User: The target is a surface antigen domain-containing protein from Hyphomicrobiales.

Target sequence: MSDDDQLVTGSLKPQPVALSVPTGDAPQGIATTDWAQAKVALDQALKSRDTGASMPWQNTITGARGTSTPLGALKDNGCRDFRIGVVDSTGEHWVQGEACRDGKGTTLSQVRVLGRA

Starting nanobody, numbered sequentially: EVQLLESGGGEVQPGGSLRLSCAASGFTFRTANNSWYRQAPGKQREWVSVIMDGGHTVYAESVKGRFTISRDNAKNTLYLQMSSLRAEDTAVYYCTSLMFYPSISPKSKLYWGQGTLVTVKP

The predicted pose of the binder on its target:
């Protein structure tokens, strides 16, 4: 039996349902679990009233680290630009896109990876 | 026009120290994240360190504890303080800047400097 301490980063979902697998919208070259951490941090940063707030994150399982940063003010379409940095064993990855909130959460669009070439 | 100009390279003995500088021009402050890469002769380019949004720093394992990245936003200058240098640190060092250009489009561009050579003599 594996040690459950590696899963204790917050509330655990009691339903491991394959039919409801959160689809990986992770950009190419970024691990799905790293992207999940980056998105949690982005959501926290979007809730901050501090303009330009940057939320660091890490994934202790993969060793990846990064920051998630909303850019600029809320646009007329109800969305904000964002930038996410990811550093993993292959180097650094930079992602930009647009985050739009509705009553149920945050949706990302126009997600682009700016690679290290 | 974004320009990045590295300086501070040179020859040093093992165990020595150097400080690299990268002067940036042609962009607004707070639109860039900066990193250092290096390329030894005959090797692929290798990431060294990054200073991210909010001032958070990350280092490649091979340089952790020996190199320190910093940035002076007032001078638009990135630094890499290198200590305890080893022969394997010999390389051309490049600074990079990730730019977000909201006035043109919501895209980011990654820019590179010309490089500065660091040689650690055996």

Advisor: Every structure and outcome here is computed rather than measured, with each edit judged at the modelled interface.

User: For the first round, can you tell me whether V50->K improves the binder's affinity?

Advisor: No, predicted affinity drops sharply. V50, in the binder's CDR2, rests against target W94, and the lysine variant cannot be placed reliably. A long, charged side chain probably fits poorly beside that aromatic ring. The starting design remains the baseline.

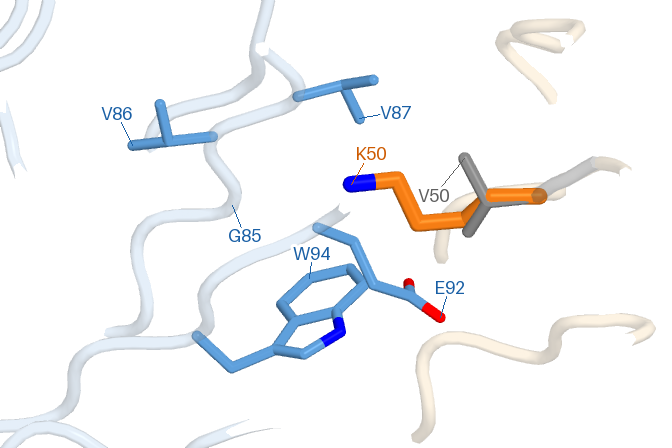
V50->K overlaid on the earlier pose near target V87, E92 and W94, with the old side chain gray, the new one orange and target residues blue. Dashes in these pictures mark polar contacts in a single prediction; the text goes by what most predictions agree on, which may be fewer bonds.

User: If we swap in S35->L, does the binder hold on any differently?

Advisor: Yes, it is predicted to lose much of its hold. S35 in CDR1 hydrogen-bonds to target E92, while leucine yields no dependable binding arrangement. It lacks the hydroxyl and adds greasy bulk beside a carboxylate, either of which could hurt.

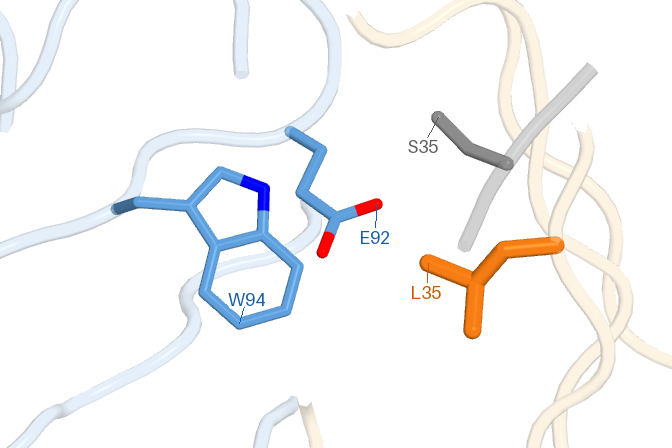
S35->L beside target E92 and W94.

User: Assume N33->D/L98->I is introduced. Is binding predicted to drop?

Advisor: Yes, it is predicted to drop. Binder N33 and L98 both touch target W94, and L98 also meets target L114. The variant's placement is uncertain. A negative charge near the ring or isoleucine's different branching might be responsible, but their effects cannot be separated.

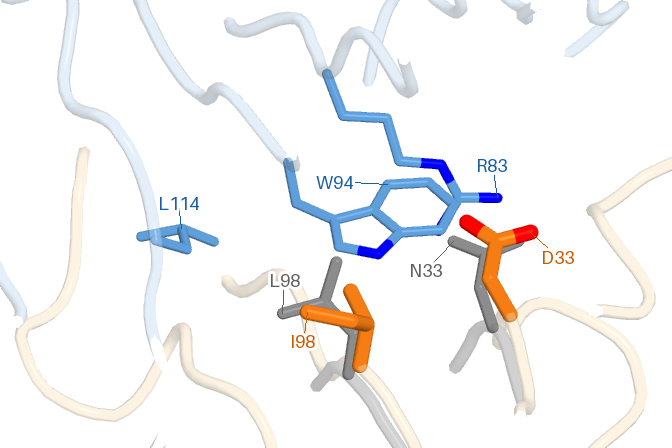
N33->D/L98->I with target R83, W94 and L114.

User: What's the likely effect of S35->Y?

Advisor: Likely a large loss in binding. Serine's hydrogen bond to target E92 gives way to a complex too uncertain to interpret. Tyrosine also has a hydroxyl, but carries it beyond a large ring, probably too far out for this site.

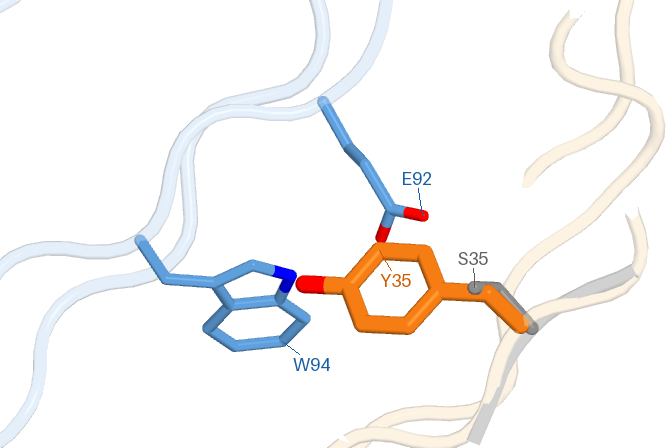
S35->Y overlaid on the earlier pose, with target E92 and W94.

User: Is D53->F worse at binding than the baseline?

Advisor: Yes, it is predicted to be far worse. D53 in CDR2 forms a salt bridge with target R83, a hydrogen bond to T69 and a backbone hydrogen bond to S54. The variant has no trustworthy pose, plausibly because phenylalanine supplies neither the charge nor a polar side chain.

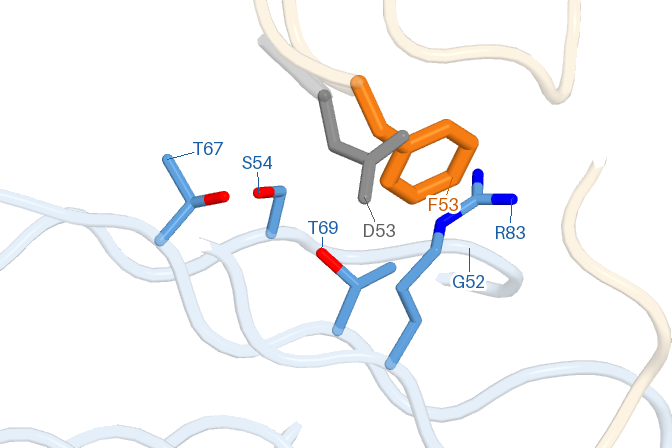
D53->F overlaid on the earlier pose, near target S54, T69 and R83.

User: Does L98->R improve affinity for the target?

Advisor: Yes, predicted affinity improves greatly, and this becomes the baseline. In CDR3, arginine keeps leucine's contact with target W94 but gives up L114. Binder V50 moves from target W94 to E92, binder Y37 stops packing against E92, and binder D53 loses its hydrogen bond to target T69. These changes do not readily explain the gain, though arginine's flat, charged tip generally suits an aromatic neighbour.

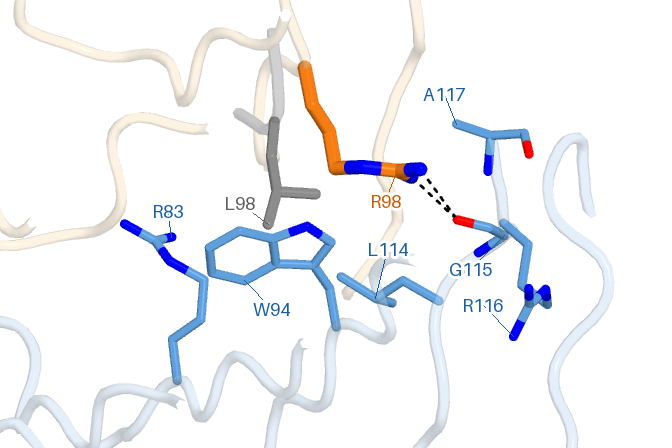
L98->R among target W94, L114, G115 and R116.

User: With M52->H/S103->Y swapped in, does the binder hold on any differently?

Advisor: Yes, its predicted hold is much weaker. Binder M52 lies across target G66, T67, G85, V87 and W94, while binder S103 touches and hydrogen-bonds to target D81. No convincing complex emerges for the variant. Rigid rings may fit poorly at either site, but this round cannot say which matters.

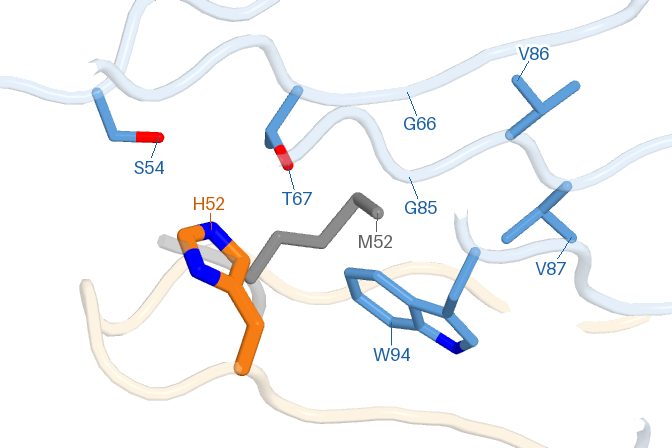
M52->H with target G66, T67, G85, V87 and W94.

User: Suppose P106->E is introduced. Is binding predicted to drop?

Advisor: No, it is predicted to rise, so the edit joins the baseline. P106 in CDR3 only grazes target Q96, R112 and L114. Glutamate stays at the fringe of Q96 and R112, and binder S108 loses contact with target L114. Attraction to the positive R112 is plausible, but no salt bridge appears, so the reason remains open.

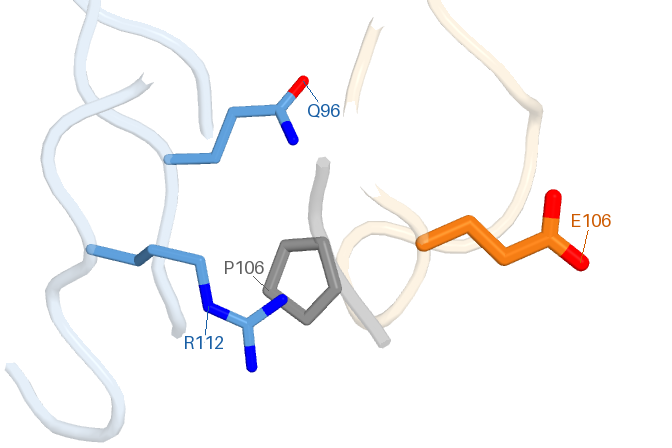
P106->E near target Q96 and R112.

User: What's the likely effect of R98->F?

Advisor: Likely a large loss in binding. In the current baseline, binder R98 lies against target W94 and hydrogen-bonds to the backbone of G115. Phenylalanine does neither, touching target L114 instead as the pose shifts. Binder D53 regains its bond to target T69, but binder W47 loses a hydrogen bond to target E92, and binder V58 leaves target R65. A purely hydrophobic ring seems a poor substitute here.

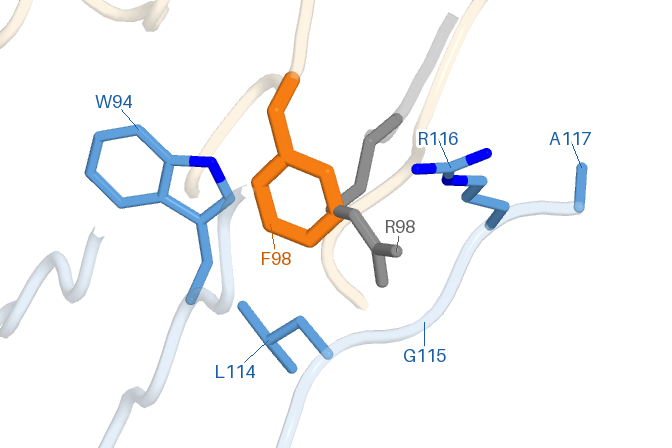
R98->F with target W94, L114 and G115.

User: Is S35->Y worse at binding when made on this baseline?

Advisor: Yes, it is again predicted to be far worse. Serine still bonds to target E92, and tyrosine again leaves the binder's position unresolved. The edits carried forward apparently make no room for a ring.

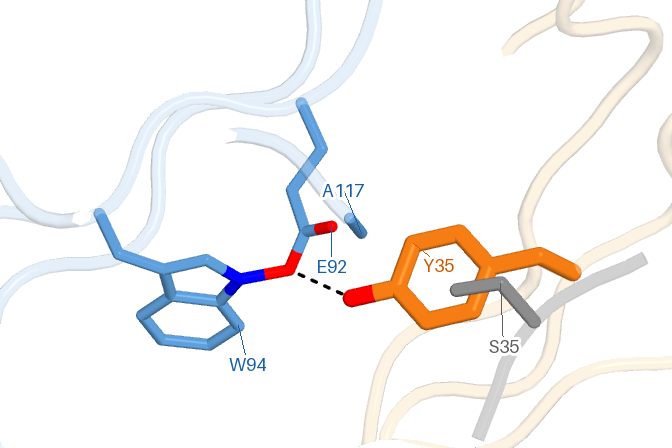
S35->Y near target E92, W94 and A117.

User: Can you tell me whether G54->Y improves affinity?

Advisor: No, predicted affinity falls steeply. Binder G54 hardly reaches target S54. Tyrosine makes fuller contact, but neighbouring binder D53 loses its backbone hydrogen bond to that same serine. Glycine may permit a CDR2 turn that a bulky residue distorts.

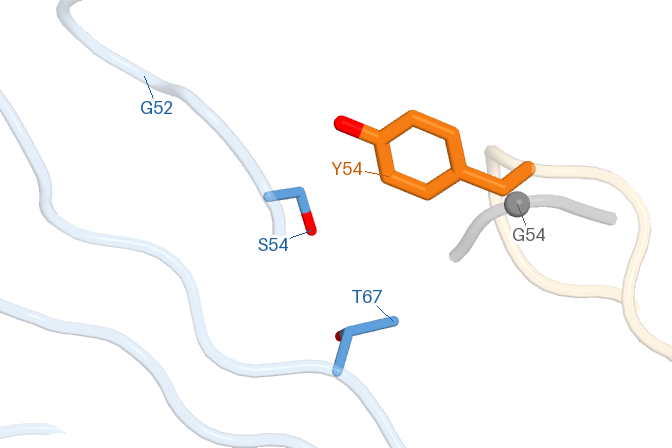
G54->Y near target G52, S54 and T67, with the old binder overlaid on the new pose.

User: If we swap in R98->Y, does the hold change?

Advisor: Yes, the modelled hold weakens greatly. Tyrosine keeps arginine's contact with target W94 and a hydrogen bond to the G115 backbone, and adds packing against L114 and G115. Binder L110 gains target R116, while binder Y37 and V58 lose target A117 and R65, respectively. The hydrogen bond alone seems insufficient, which suggests arginine's charge or shape matters.

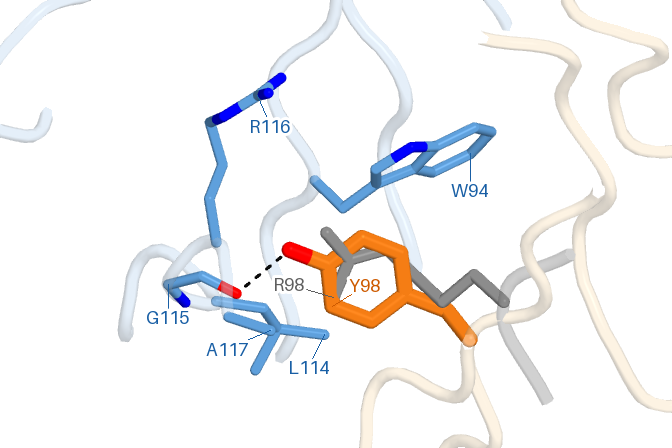
R98->Y among target W94, L114, G115, R116 and A117.

User: Assume S35->T is introduced. Is binding predicted to drop?

Advisor: Yes, it is predicted to drop. Threonine preserves the hydrogen bond to target E92 and also presses against it. However, binder W47 loses both its hydrogen bond and its packing with E92, and binder V50 loses contact there too. Even one extra methyl group appears to crowd this cluster.

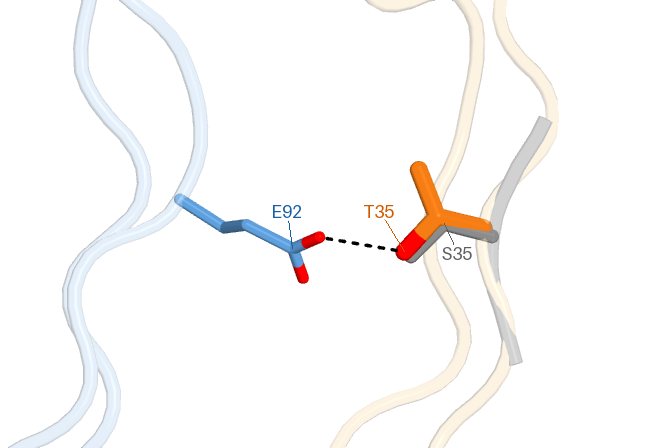
S35->T beside target E92.

User: What's the likely effect of H56->D?

Advisor: Likely a large loss in binding. H56 in CDR2 sits against target P56 and T67, and aspartate trades those contacts for a salt bridge with target R65. Binder Y37 and W47 both lose hydrogen bonds to target E92, and W47 exchanges target V87 for T90. The new charge pair apparently cannot repay that wider disruption.

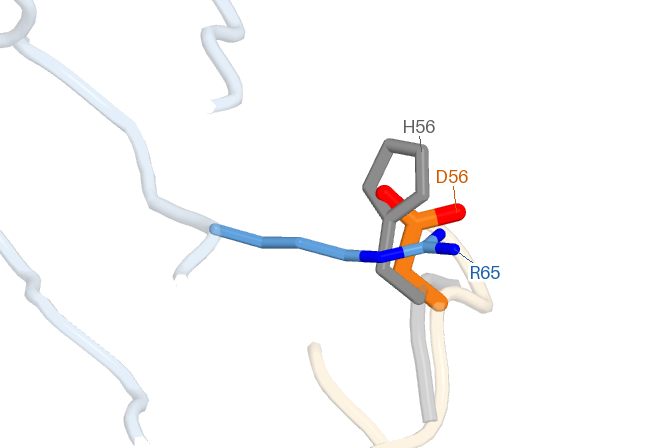
H56->D with target R65, the old binder overlaid on the new pose.

User: Is N33->S/V58->F worse at binding than the baseline?

Advisor: No, it is predicted to be better, and both edits are carried forward. Binder S33 touches target W94, as asparagine does. At binder position 58, valine meets target R65 and V87, whereas phenylalanine spreads along R65, G66 and T67. Binder H56 gains a hydrogen bond to the target S54 backbone, binder M52 trades target V87 for V86, and binder W47 loses its bond to target E92. The ring's coverage of the strand may help, but neither edit is tested alone.

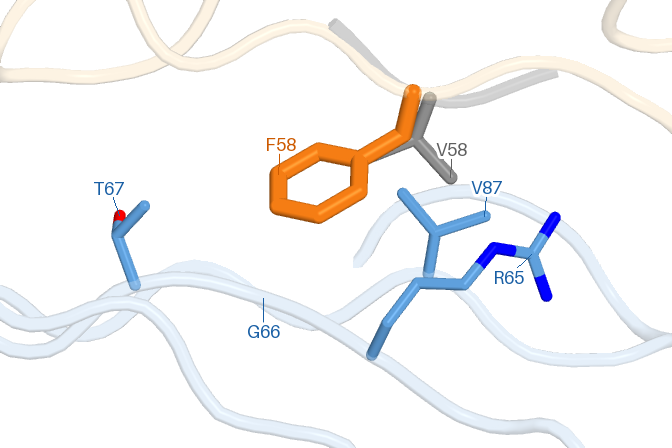
V58->F with target R65, G66, T67 and V87.

User: Does I104->P/K107->P improve affinity?

Advisor: No, predicted affinity is about steady, so the baseline stays. I104 in CDR3 contacts target D81, Q96, G97 and E98, while proline there makes a backbone hydrogen bond to target R112. Binder K107 merely brushes target D5, and its replacement rests on target L114. The pose shifts, perhaps exchanging one set of contacts for a comparable one.

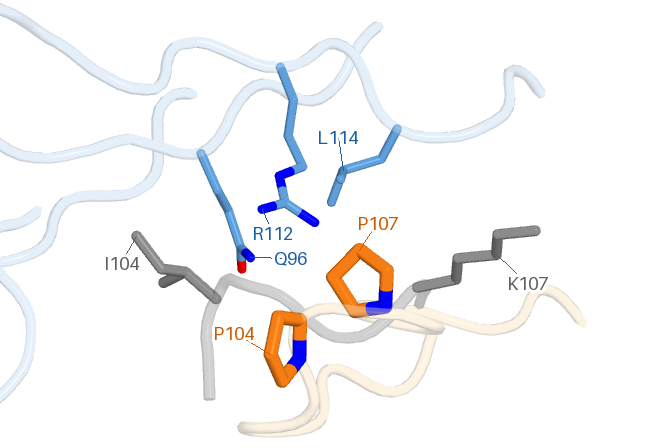
I104->P/K107->P near target Q96, R112 and L114, with the old binder overlaid on the new pose.

User: If we swap R98->Y into this baseline, does the binder hold on any differently?

Advisor: Yes, it is predicted to lose hold. Tyrosine again retains the contact with target W94 and the bond to the G115 backbone, and also leans on G115. Binder M52 and S108 gain target V87 and L114, respectively, but binder I104 loses target D81, Q96 and G97. Accommodating the ring may unsettle the rest of CDR3.

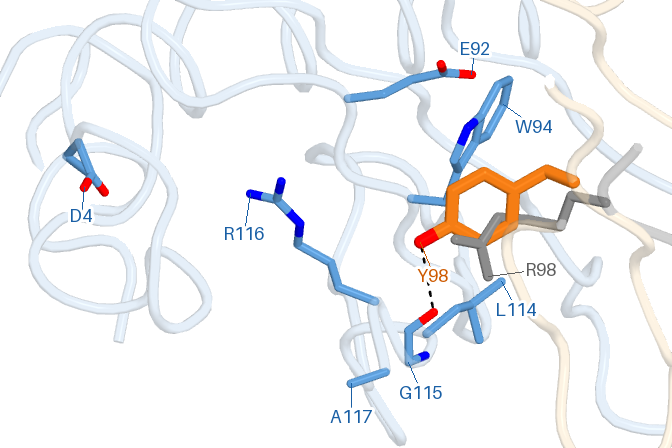
R98->Y with target E92, W94, L114 and G115.

User: Which design ranks highest overall?

Advisor: The one carrying N33->S/V58->F/L98->R/P106->E. It is predicted to bind far better than the start, and its interface is modelled with confidence.

Its sequence: EVQLLESGGGEVQPGGSLRLSCAASGFTFRTASNSWYRQAPGKQREWVSVIMDGGHTFYAESVKGRFTISRDNAKNTLYLQMSSLRAEDTAVYYCTSRMFYPSISEKSKLYWGQGTLVTVKP

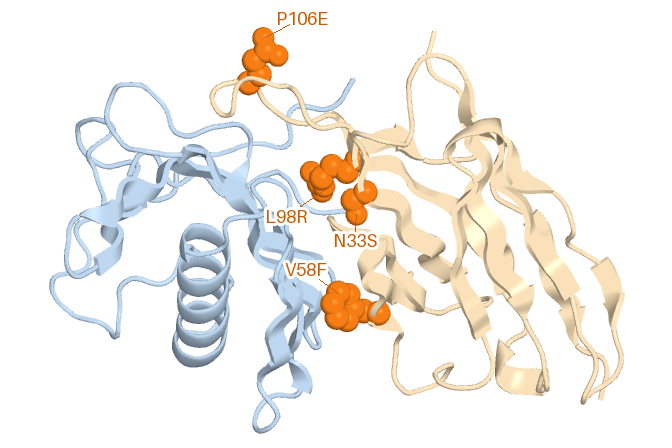
The whole final complex, with the target pale blue, the binder pale orange and side chains that differ from the start as orange spheres.

User: What does this target want from a binder?

Advisor: The predictions favor surrounding target W94 with binder S33, M52, R98 and F100. Arginine is the preferred residue at 98, where it also bonds to the target G115 backbone and outranks leucine, phenylalanine and tyrosine. Target E92 is best served by hydrogen bonds from a small serine at binder position 35 and from framework Y37.

In CDR2, they favor valine at 50, aspartate at 53 to pair with target R83, glycine at 54, and histidine at 56 against target P56 and T67. Flexible M52 and aromatic F58 cover the target's strands, though their support comes only from paired edits. In CDR3, glutamate is preferred to proline at 106, near target R112, while 104 and 107 tolerate a joint change to proline.

The predictions argue against enlarging binder position 35, putting lysine at 50 or aspartate at 56, and placing aromatic rings at 53, 54 or 98. A new contact often accompanies weaker predicted binding when it costs existing ones, especially around target E92.